Scientist: The target is oxaloacetate decarboxylase from Alphaproteobacteria, possibly one domain of it: MNWTPRRQRFRQILAGNDCIIPATVFDPLSARMVEDLGGKVGMLAGSVAAMAILGAPDKMLITASEFADMALRICRAGDLAVIADADHGYGNAMNVQRTIRDLDHAGLAAITIEDTNLPQPFGSKTTQLLKIDEAVGKMRAAISGRVDADLVILARTSAATITGRDDCIARIKAYEKTGVDGITLIGARSLEDLTALCAATDLPIMLGGIGSIAATADDLAKMGARICLRGHQPYLASLAATYGAIQQVLGQANSDDAPPVIN

The starting minibinder is: MSEEEKKELAKELIAFAEELLRRMREIGDKHGDQRALYWADELQEFLDEQTPDNGPKALGLAGLVRMMYKRVVAANSH

Backbone model:
């Protein structure tokens, strides 16, 4: 399989002037549907992968090998450029190096690695971030694991909601020095914060978790955003159709303890 | 189904899911069930993307939340 052309198409999107909304993919068929409908980019989210693989939202229990196998099945189904959320990279910096190599072979166009301290430490009730130096090491390991130079690596942080705007800016500036191709920002809560965070780097930006911010795709593109995640509607629609069909097959009736039956 | 009926159904499904997530967190806090709390947080992310415009699509999430809620109840019923 030659993954380079789809990776180059994705890099052209990052170098362009538009902010696009990728479509969620979760199997070979959803990826083929995205291509058939003229979609340019698919998104394989870690949360969607966990649901699909385990039947539960346990992102920390899927293995890097399970994720890579899912990614390969999706990517080889056609020519779609797929972004994958590889979470914390399935371990420390050494694990990240191997994770990126395996996902490179799986045919992904882009991979995000986040600076969240995962799995959550025993006894902790709050989300924590790695110290910046450790996170920088993880991002450098991601770059060193890359086999095809055209594979995009994005450094992802939720610092805007966890540690605040100033720390998020410091992280953005540190991560851009690692050789990553872009920055992923999750959870900015105001247009003012979003503007300031995007201004901290000249790298292309991928956004998520900004549903509370009133901004058009054109507004986001002017700030340097090239990808904006808008949720997982294709996956949720597939669940609804499947759940509803099973209700009908089993002759389910409405009850207070179940969702309304759709006949 | 009319567009108004679809939006009302979505509101019902979203409210159903929100109530079950609230109950999951109560069980998680009461019993120290960290997995229940983690599941509730992950499922909340999906729920936060829902609007009445989703119509019947919200059924999938409501069903998923219900499935996870039942597992939390079963795990903490001893």
């Amino acid at each position: 399989m030659n993954w380079t052309p789809r990776r180059q198409r994705f890099r052209q999107i990052l170098a362009g002037n538009d902010c696009i909304i990728p479509a969620t993919v979760f199997d070979p068929l959803s990826a083929r549907m995205v291509e058939d409908l003229g979609g340019k980019v698919g998104m394989l989210a870690g949360s969607v992968a966990a649901m699909a693989i385990l039947g539960a939202p346990d992102k920390m229990l899927i293995t890097a090998s399970e994720f890579a196998d899912m990614a390969l099945r999706i990517c080889r189904a056609g020519d779609l450029a797929v972004i994958a959320d590889a979470d914390h990279g399935y371990g420390n910096a050494m694990n990240v190096q191997r994770t990126i190599r395996d996902l490179d072979h799986a045919g992904l166009a882009a991979i995000t690695i986040e600076d969240t301290n995962l799995p959550q430490p025993f006894g902790s009730k709050t989300t924590q971030l790695l110290k910046i130096d450790e996170a920088v090491g993880k991002m450098r390991a991601a770059i060193s694991g890359r086999v095809d130079a055209d594979l995009v690596i994005l450094a992802r942080t939720s610092a805007a909601t966890i540690t605040g705007r100033d720390d998020c800016i410091a992280r953005i500036k540190a991560y851009e020095k690692t050789g990553v191709d872009g920055i992923t920002l999750i959870g900015a809560r105001s247009l003012e914060d979003l503007t300031a965070l995007c201004a901290a780097t000249d790298l292309p930006i991928m956004l998520g978790g900004i549903g509370s911010i009133a901004a058009t795709a054109d507004d986001l593109a002017k700030m340097g955003a090239r990808i904006c995640l808008r949720g997982h509607q294709p996956y949720l629609a597939s669940l609804a159709a499947t759940y509803g069909a099973i209700q009908q097959v089993l002759g389910q009736a409405n009850s207070d303890d179940a969702p309304p039956v759709i006949n | 189904m009319s567009e108004e009926e679809k939006k009302e159904l979505a509101k019902e499904l979203i409210a159903f899911a929100e109530e079950l997530l609230r109950r999951m967190r109560e069980i998680g806090d009461k019993h120290g069930d960290q997995r229940a709390l983690y599941w509730a947080d992950e499922l909340q992310e999906f729920l936060d993307e829902q609007t009445p415009d989703n119509g019947p699509k919200a059924l999938g999430l409501a069903g998923l939340v219900r499935m996870m809620y039942k597992r939390v109840v079963a795990a903490n019923s001893h």

All structures and binding effects here, however plausible, are predicted rather than measured. What does L9F+L59F do?

Colleague: It ranks lower than the start. In the binder's third helix, Leu59 lies against target Ala240, Tyr243, Pro259 and Ile262, whereas Phe59 keeps only Ala240. In the first helix, position 9 trades target Pro260 and Ile262 for Asp257 and Pro259, and the binder shifts. The rigid rings may fit less well than leucine, but neither mutation can be blamed alone.

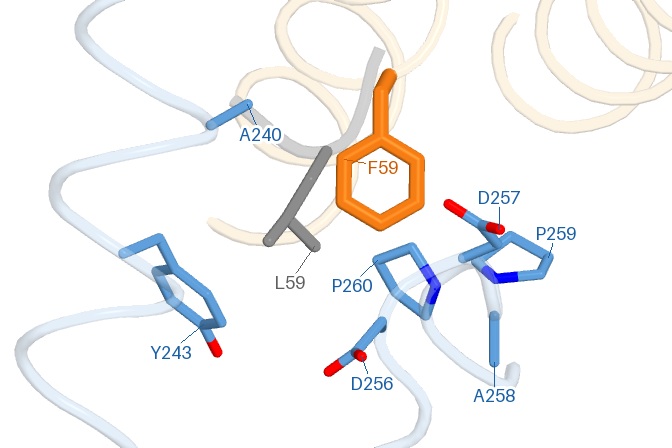
L59F near target Ala240, Tyr243 and Pro259, with the old side chain gray, the new one orange and target residues blue. Only one of the repeated predictions is pictured each time, with dashes for its possible hydrogen bonds; the text goes by what most predictions agree on, which may be fewer bonds.

Scientist: How about Q50F+L59M?

Colleague: That is a predicted loss. Phe50, in a binder loop, settles against target Leu236, which glutamine only grazes. Met59, however, gives up all of leucine's partners for target Pro260. Both replacements at 59 are hydrophobic, so leucine's branched shape may matter, though each comes with another mutation.

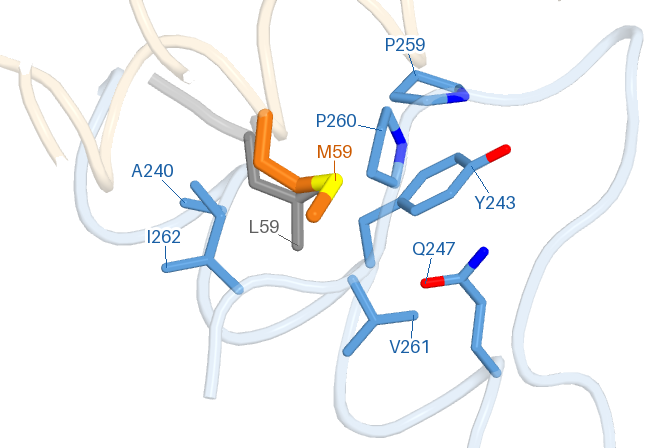
L59M with target Ala240, Tyr243, Pro259, Pro260 and Ile262.

Scientist: What happens with E49N+P56F?

Colleague: Computed binding goes down. Position 49, ending the binder's second helix, has only glancing contact either way. Phe56, early in the third helix, rests on target Ala237, Ala240 and Ala241, engaging more than proline does. But the binder moves, and its Phe16 leaves target Asp257, Ala258 and Pro259. The added local packing may come at the expense of fit elsewhere.

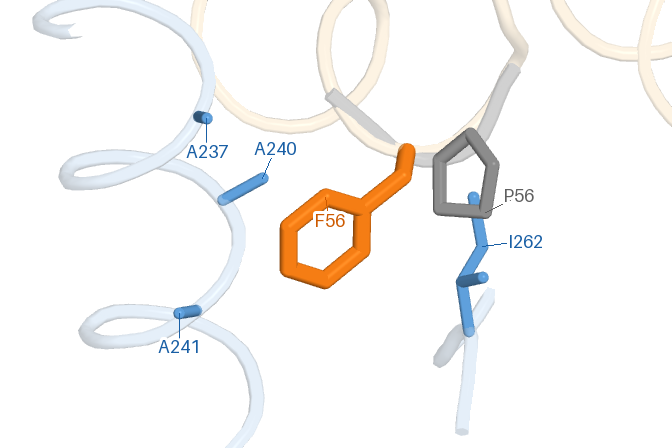
P56F beside target Ala237, Ala240 and Ala241.

Scientist: And G63W on its own?

Colleague: It brings a predicted gain and becomes the running best. Gly63, in the binder's third helix, hardly reaches the target, while tryptophan lies against target Tyr243, Ser255 and Pro260. The binder resettles: its Phe16 picks up target Pro260 and Val261 and its Leu64 meets Leu239, although its Leu9 leaves Pro260 and Ile262. A large side chain probably fills unused space, and replacing glycine may also steady the helix.

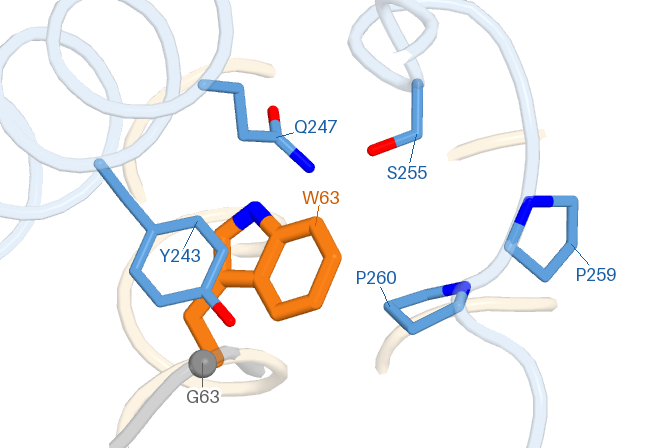
G63W with target Tyr243, Ser255 and Pro260.

Scientist: With Trp63 carried forward, what comes of R35K+M67F?

Colleague: A large predicted loss. In the running best, binder Arg35 forms a salt bridge with target Asp58, and binder Met67 leans on target Tyr243. The candidate cannot be placed reliably on the target, so there are no new contacts to interpret. Lysine has a shorter reach than arginine and phenylalanine is stiffer than methionine, but whether either difference is responsible remains open.

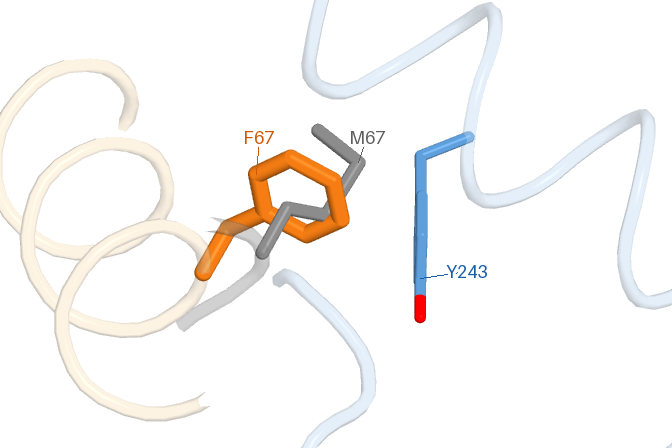
M67F beside target Tyr243.

Scientist: Where does L9R+K57A land?

Colleague: It ranks higher, and both mutations join the running best. Binder Leu9, by now against target Asp257 and Pro259, becomes an arginine that hydrogen-bonds to the backbone of target Asp256 and Ala258. Exposed loop carbonyls are natural partners for arginine. In the binder's third helix, Ala57 keeps lysine's contacts with target Gln233 and Leu236, suggesting that length is unnecessary there. Either mutation could drive the gain, which comes despite binder Leu13 losing target Pro259 and binder Arg71 losing its hydrogen bond to Gly55.

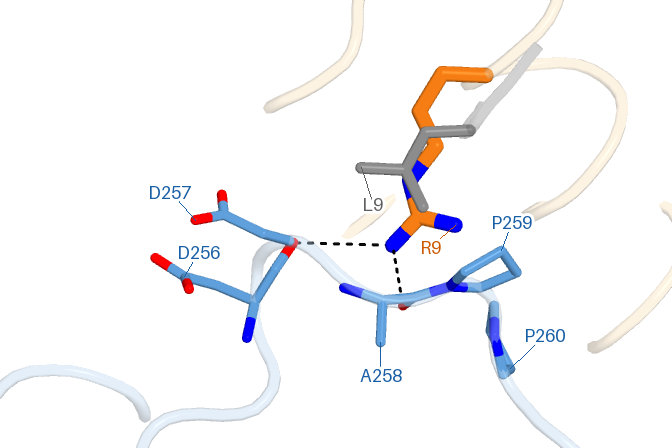
L9R along the target loop from Asp256 to Pro260.

Scientist: What does F46Y+T51L give?

Colleague: Computed binding holds level, so neither is kept. Phe46, in the binder's second helix, sits among target Ser47, Val48, Met51, His232 and Leu236. Tyrosine adds hydrogen bonds to the backbone of Ser47 and Val48 but loses packing against Val48 and Met51, possibly an even trade. Binder loop position 51 only skims the target with either side chain.

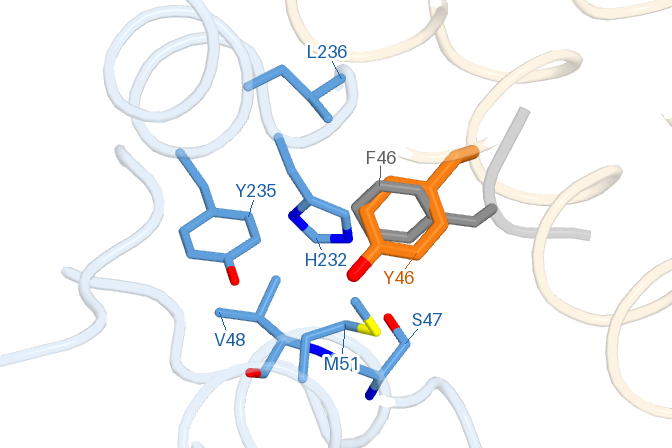
F46Y among target Ser47, Val48, Met51, His232 and Leu236.

Scientist: And F16L+F46I?

Colleague: The ranking hardly moves, and the running best stays. Binder Leu16 meets target Pro259 in place of Pro260 and Ile262, while binder Ile46 retains just target Met51 and Leu236. Smaller hydrophobic side chains seem tolerated as a pair, though the contacts don't explain why the reduced packing costs so little.

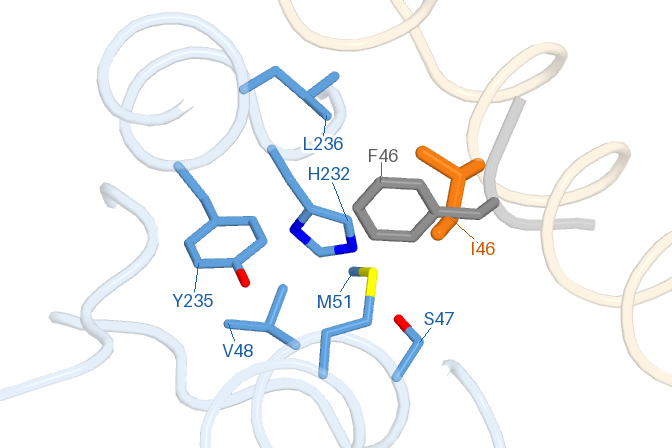
F46I with target Val48, Met51, His232 and Leu236.

Scientist: How does A57E+W63I compare?

Colleague: Its predicted effect is neutral, so the binder keeps Ala57 and Trp63. Glu57 touches target Gln233 and Leu236 just as alanine does. Ile63 preserves the contact with target Tyr243, tryptophan's remaining partner in the running best, and adds Ala240. This suggests that position 63 needs hydrophobic bulk more than an aromatic ring specifically.

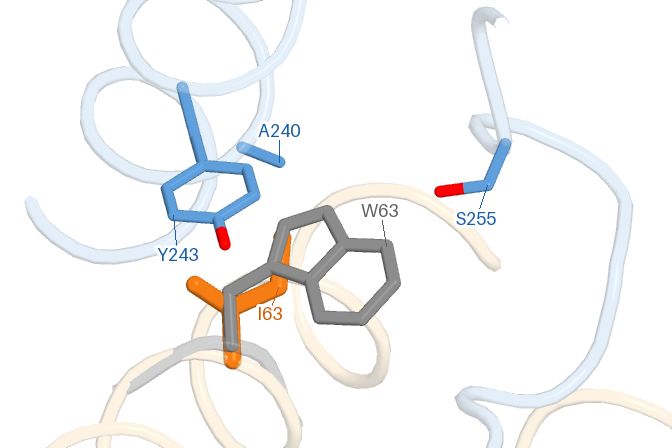
W63I near target Ala240 and Tyr243.

Scientist: What about R9F alone?

Colleague: It ranks about the same, and Arg9 stays. The hydrogen bonds to the target backbone at Asp256 and Ala258 give way to packing against target Pro260, Val261 and Ile262, with binder Phe16 adjusting along that loop. The loop apparently accepts either polar or hydrophobic contact from this position. Phenylalanine here also needn't explain the L9F+L59F result, although the surrounding design differs.

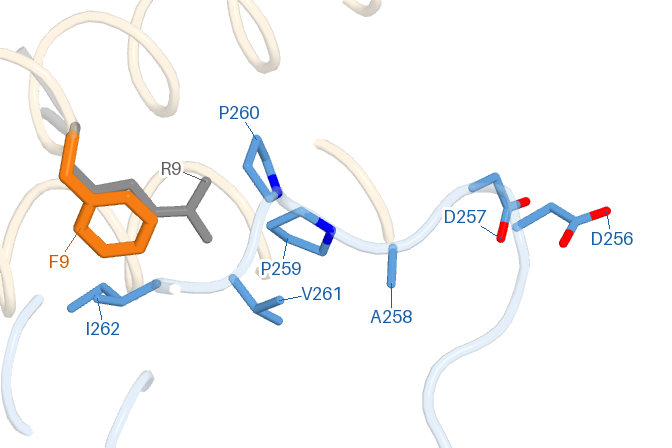
R9F along target residues Asp256 to Ile262.

Scientist: What is the effect of E45D?

Colleague: There is no appreciable predicted change, and it is not carried forward. Glu45, in the binder's second helix, only brushes target Lys59, and the shorter aspartate has no consistent partner. The salt bridge from binder Arg35 to target Asp58 also disappears, which hints that this bridge is dispensable here.

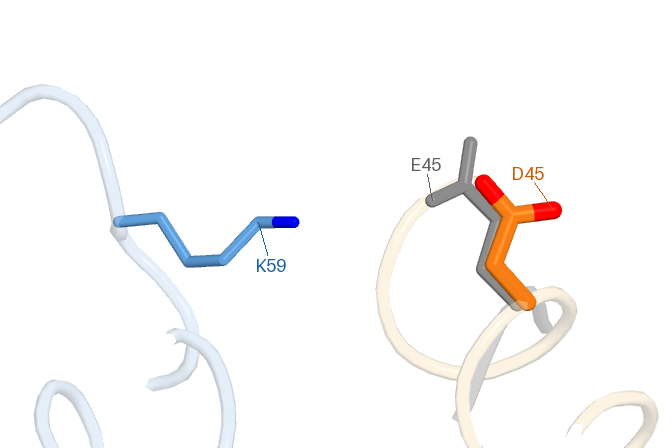
E45D beside target Lys59.

Scientist: And T51K+R66K?

Colleague: This candidate roughly ties with the running best and does not replace it. Binder Thr51 lies at the edge of target Arg230 and Gln233, and binder Arg66, in the third helix, just grazes target Tyr243. Neither lysine makes a lasting contact, so there seems little to gain or lose.

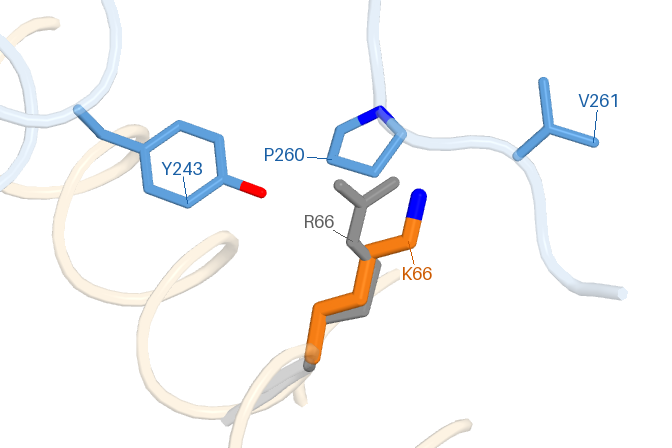
R66K near target Tyr243, Pro260 and Val261.

Scientist: What about T51Y+R66L at the same positions?

Colleague: Computed binding is again essentially unchanged, and both are left behind. Binder Tyr51 does reach target Arg230, while Leu66 finds no regular partner. One added contact at the rim may be worth little, or the two mutations may offset each other.

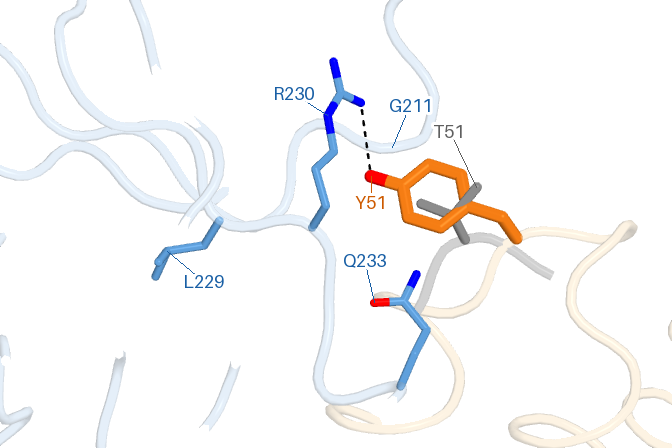
T51Y with target Arg230 and Gln233.

Scientist: How does W39K fare?

Colleague: The predicted effect is negative. Trp39, in the binder's second helix, covers target Ala56, Pro57 and Asp58 and hydrogen-bonds to Asp58. Lysine makes a salt bridge with that aspartate but packs only against Pro57. An exposed charge pair probably cannot replace a broad ring that both covers the loop and donates a hydrogen bond. Trp39 stays.

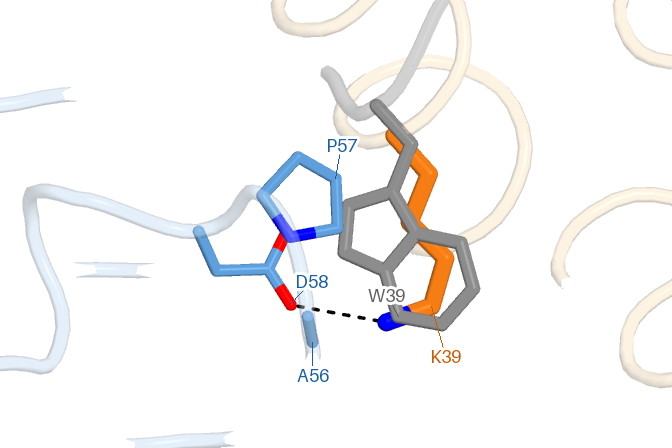
W39K against target Ala56, Pro57 and Asp58.

Scientist: What follows from G55Y+L61V?

Colleague: Computed binding goes up, making this the running best. Both mutations lie in the binder's third helix. Tyr55 lightly touches target Asp256 and Asp257, where glycine has no stable contact, and Val61 keeps leucine's contact with target Leu236. Elsewhere, binder Phe16 gains target Pro259, and binder Glu49 swaps a hydrogen bond to target His232 for packing against Gly231 and a backbone hydrogen bond with Gln233. The mutated residues' own contacts explain little, so the benefit may be indirect.

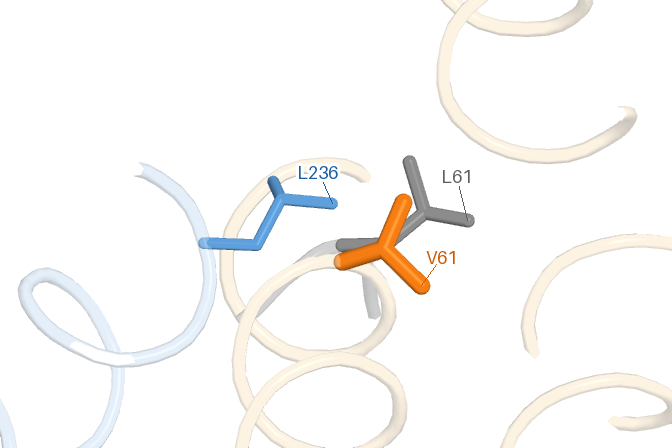
L61V beside target Leu236.

Scientist: And A57Y on that background?

Colleague: It ranks lower. Binder Ala57 now touches only target Gln233, and tyrosine extends to His232 and Leu236. Yet binder Phe46 loses target Met51, binder Glu49 loses its backbone hydrogen bond with Gln233, and binder Gln50 loses Leu236. The ring plausibly crowds its neighbours, in a place where flexible lysine and glutamate can be accommodated.

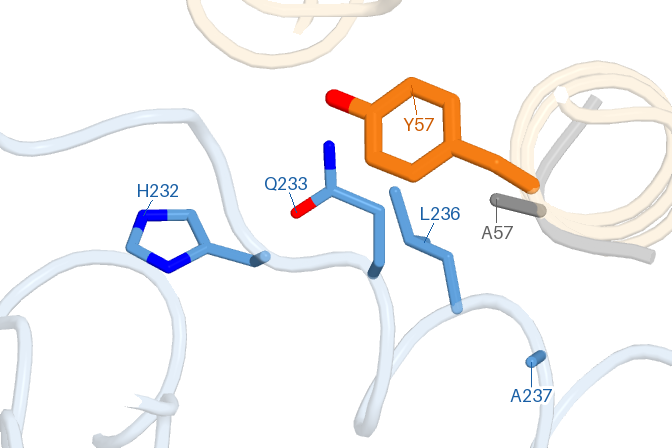
A57Y with target His232, Gln233 and Leu236.

Scientist: Which design is best overall?

Colleague: The one carrying L9R+G55Y+K57A+L61V+G63W, which ranks far higher than the start and has a confidently predicted interface. Its sequence is: MSEEEKKERAKELIAFAEELLRRMREIGDKHGDQRALYWADELQEFLDEQTPDNYPAALGVAWLVRMMYKRVVAANSH

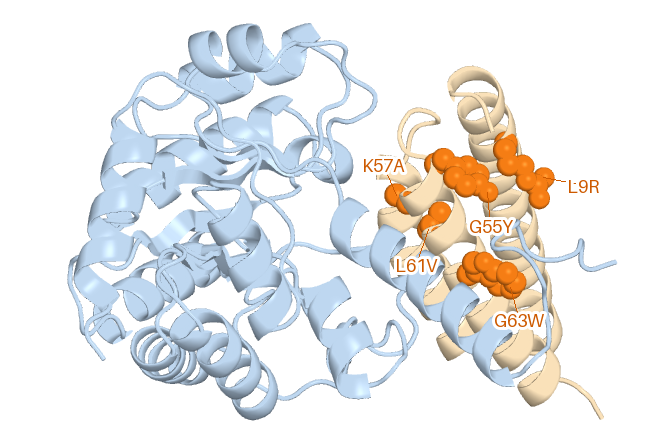
The whole final complex, with the target pale blue, the binder pale orange and side chains that differ from the start as orange spheres.

Scientist: So what does this target want from a binder?

Colleague: The predictions favor a mostly hydrophobic face with polar contacts around it. On the binder's second helix, that means tryptophan at 39 over target Ala56 to Asp58, and a hydrophobic side chain at 46 against target Met51 and Leu236. Binder Glu42 pairs with target Lys59, though no candidate tests it.

On the third helix, the clearest preference is for bulk at 63 facing target Tyr243: tryptophan, or perhaps isoleucine. Leucine at 59 and alanine at 57 appear well suited, while Tyr55 and Val61 are supported only as a pair. The first helix meets the target loop from Asp256 to Ile262 more permissively, with arginine and phenylalanine ranking alike at binder position 9.

The predictions argue against lysine at 39, tyrosine at 57 and especially R35K+M67F, and more tentatively against phenylalanine at 56 or 59. The mutations tried at rim positions 45, 51 and 66 make little difference. Added bulk seems to pay where it fills empty space, and to cost where it displaces neighbours that already fit.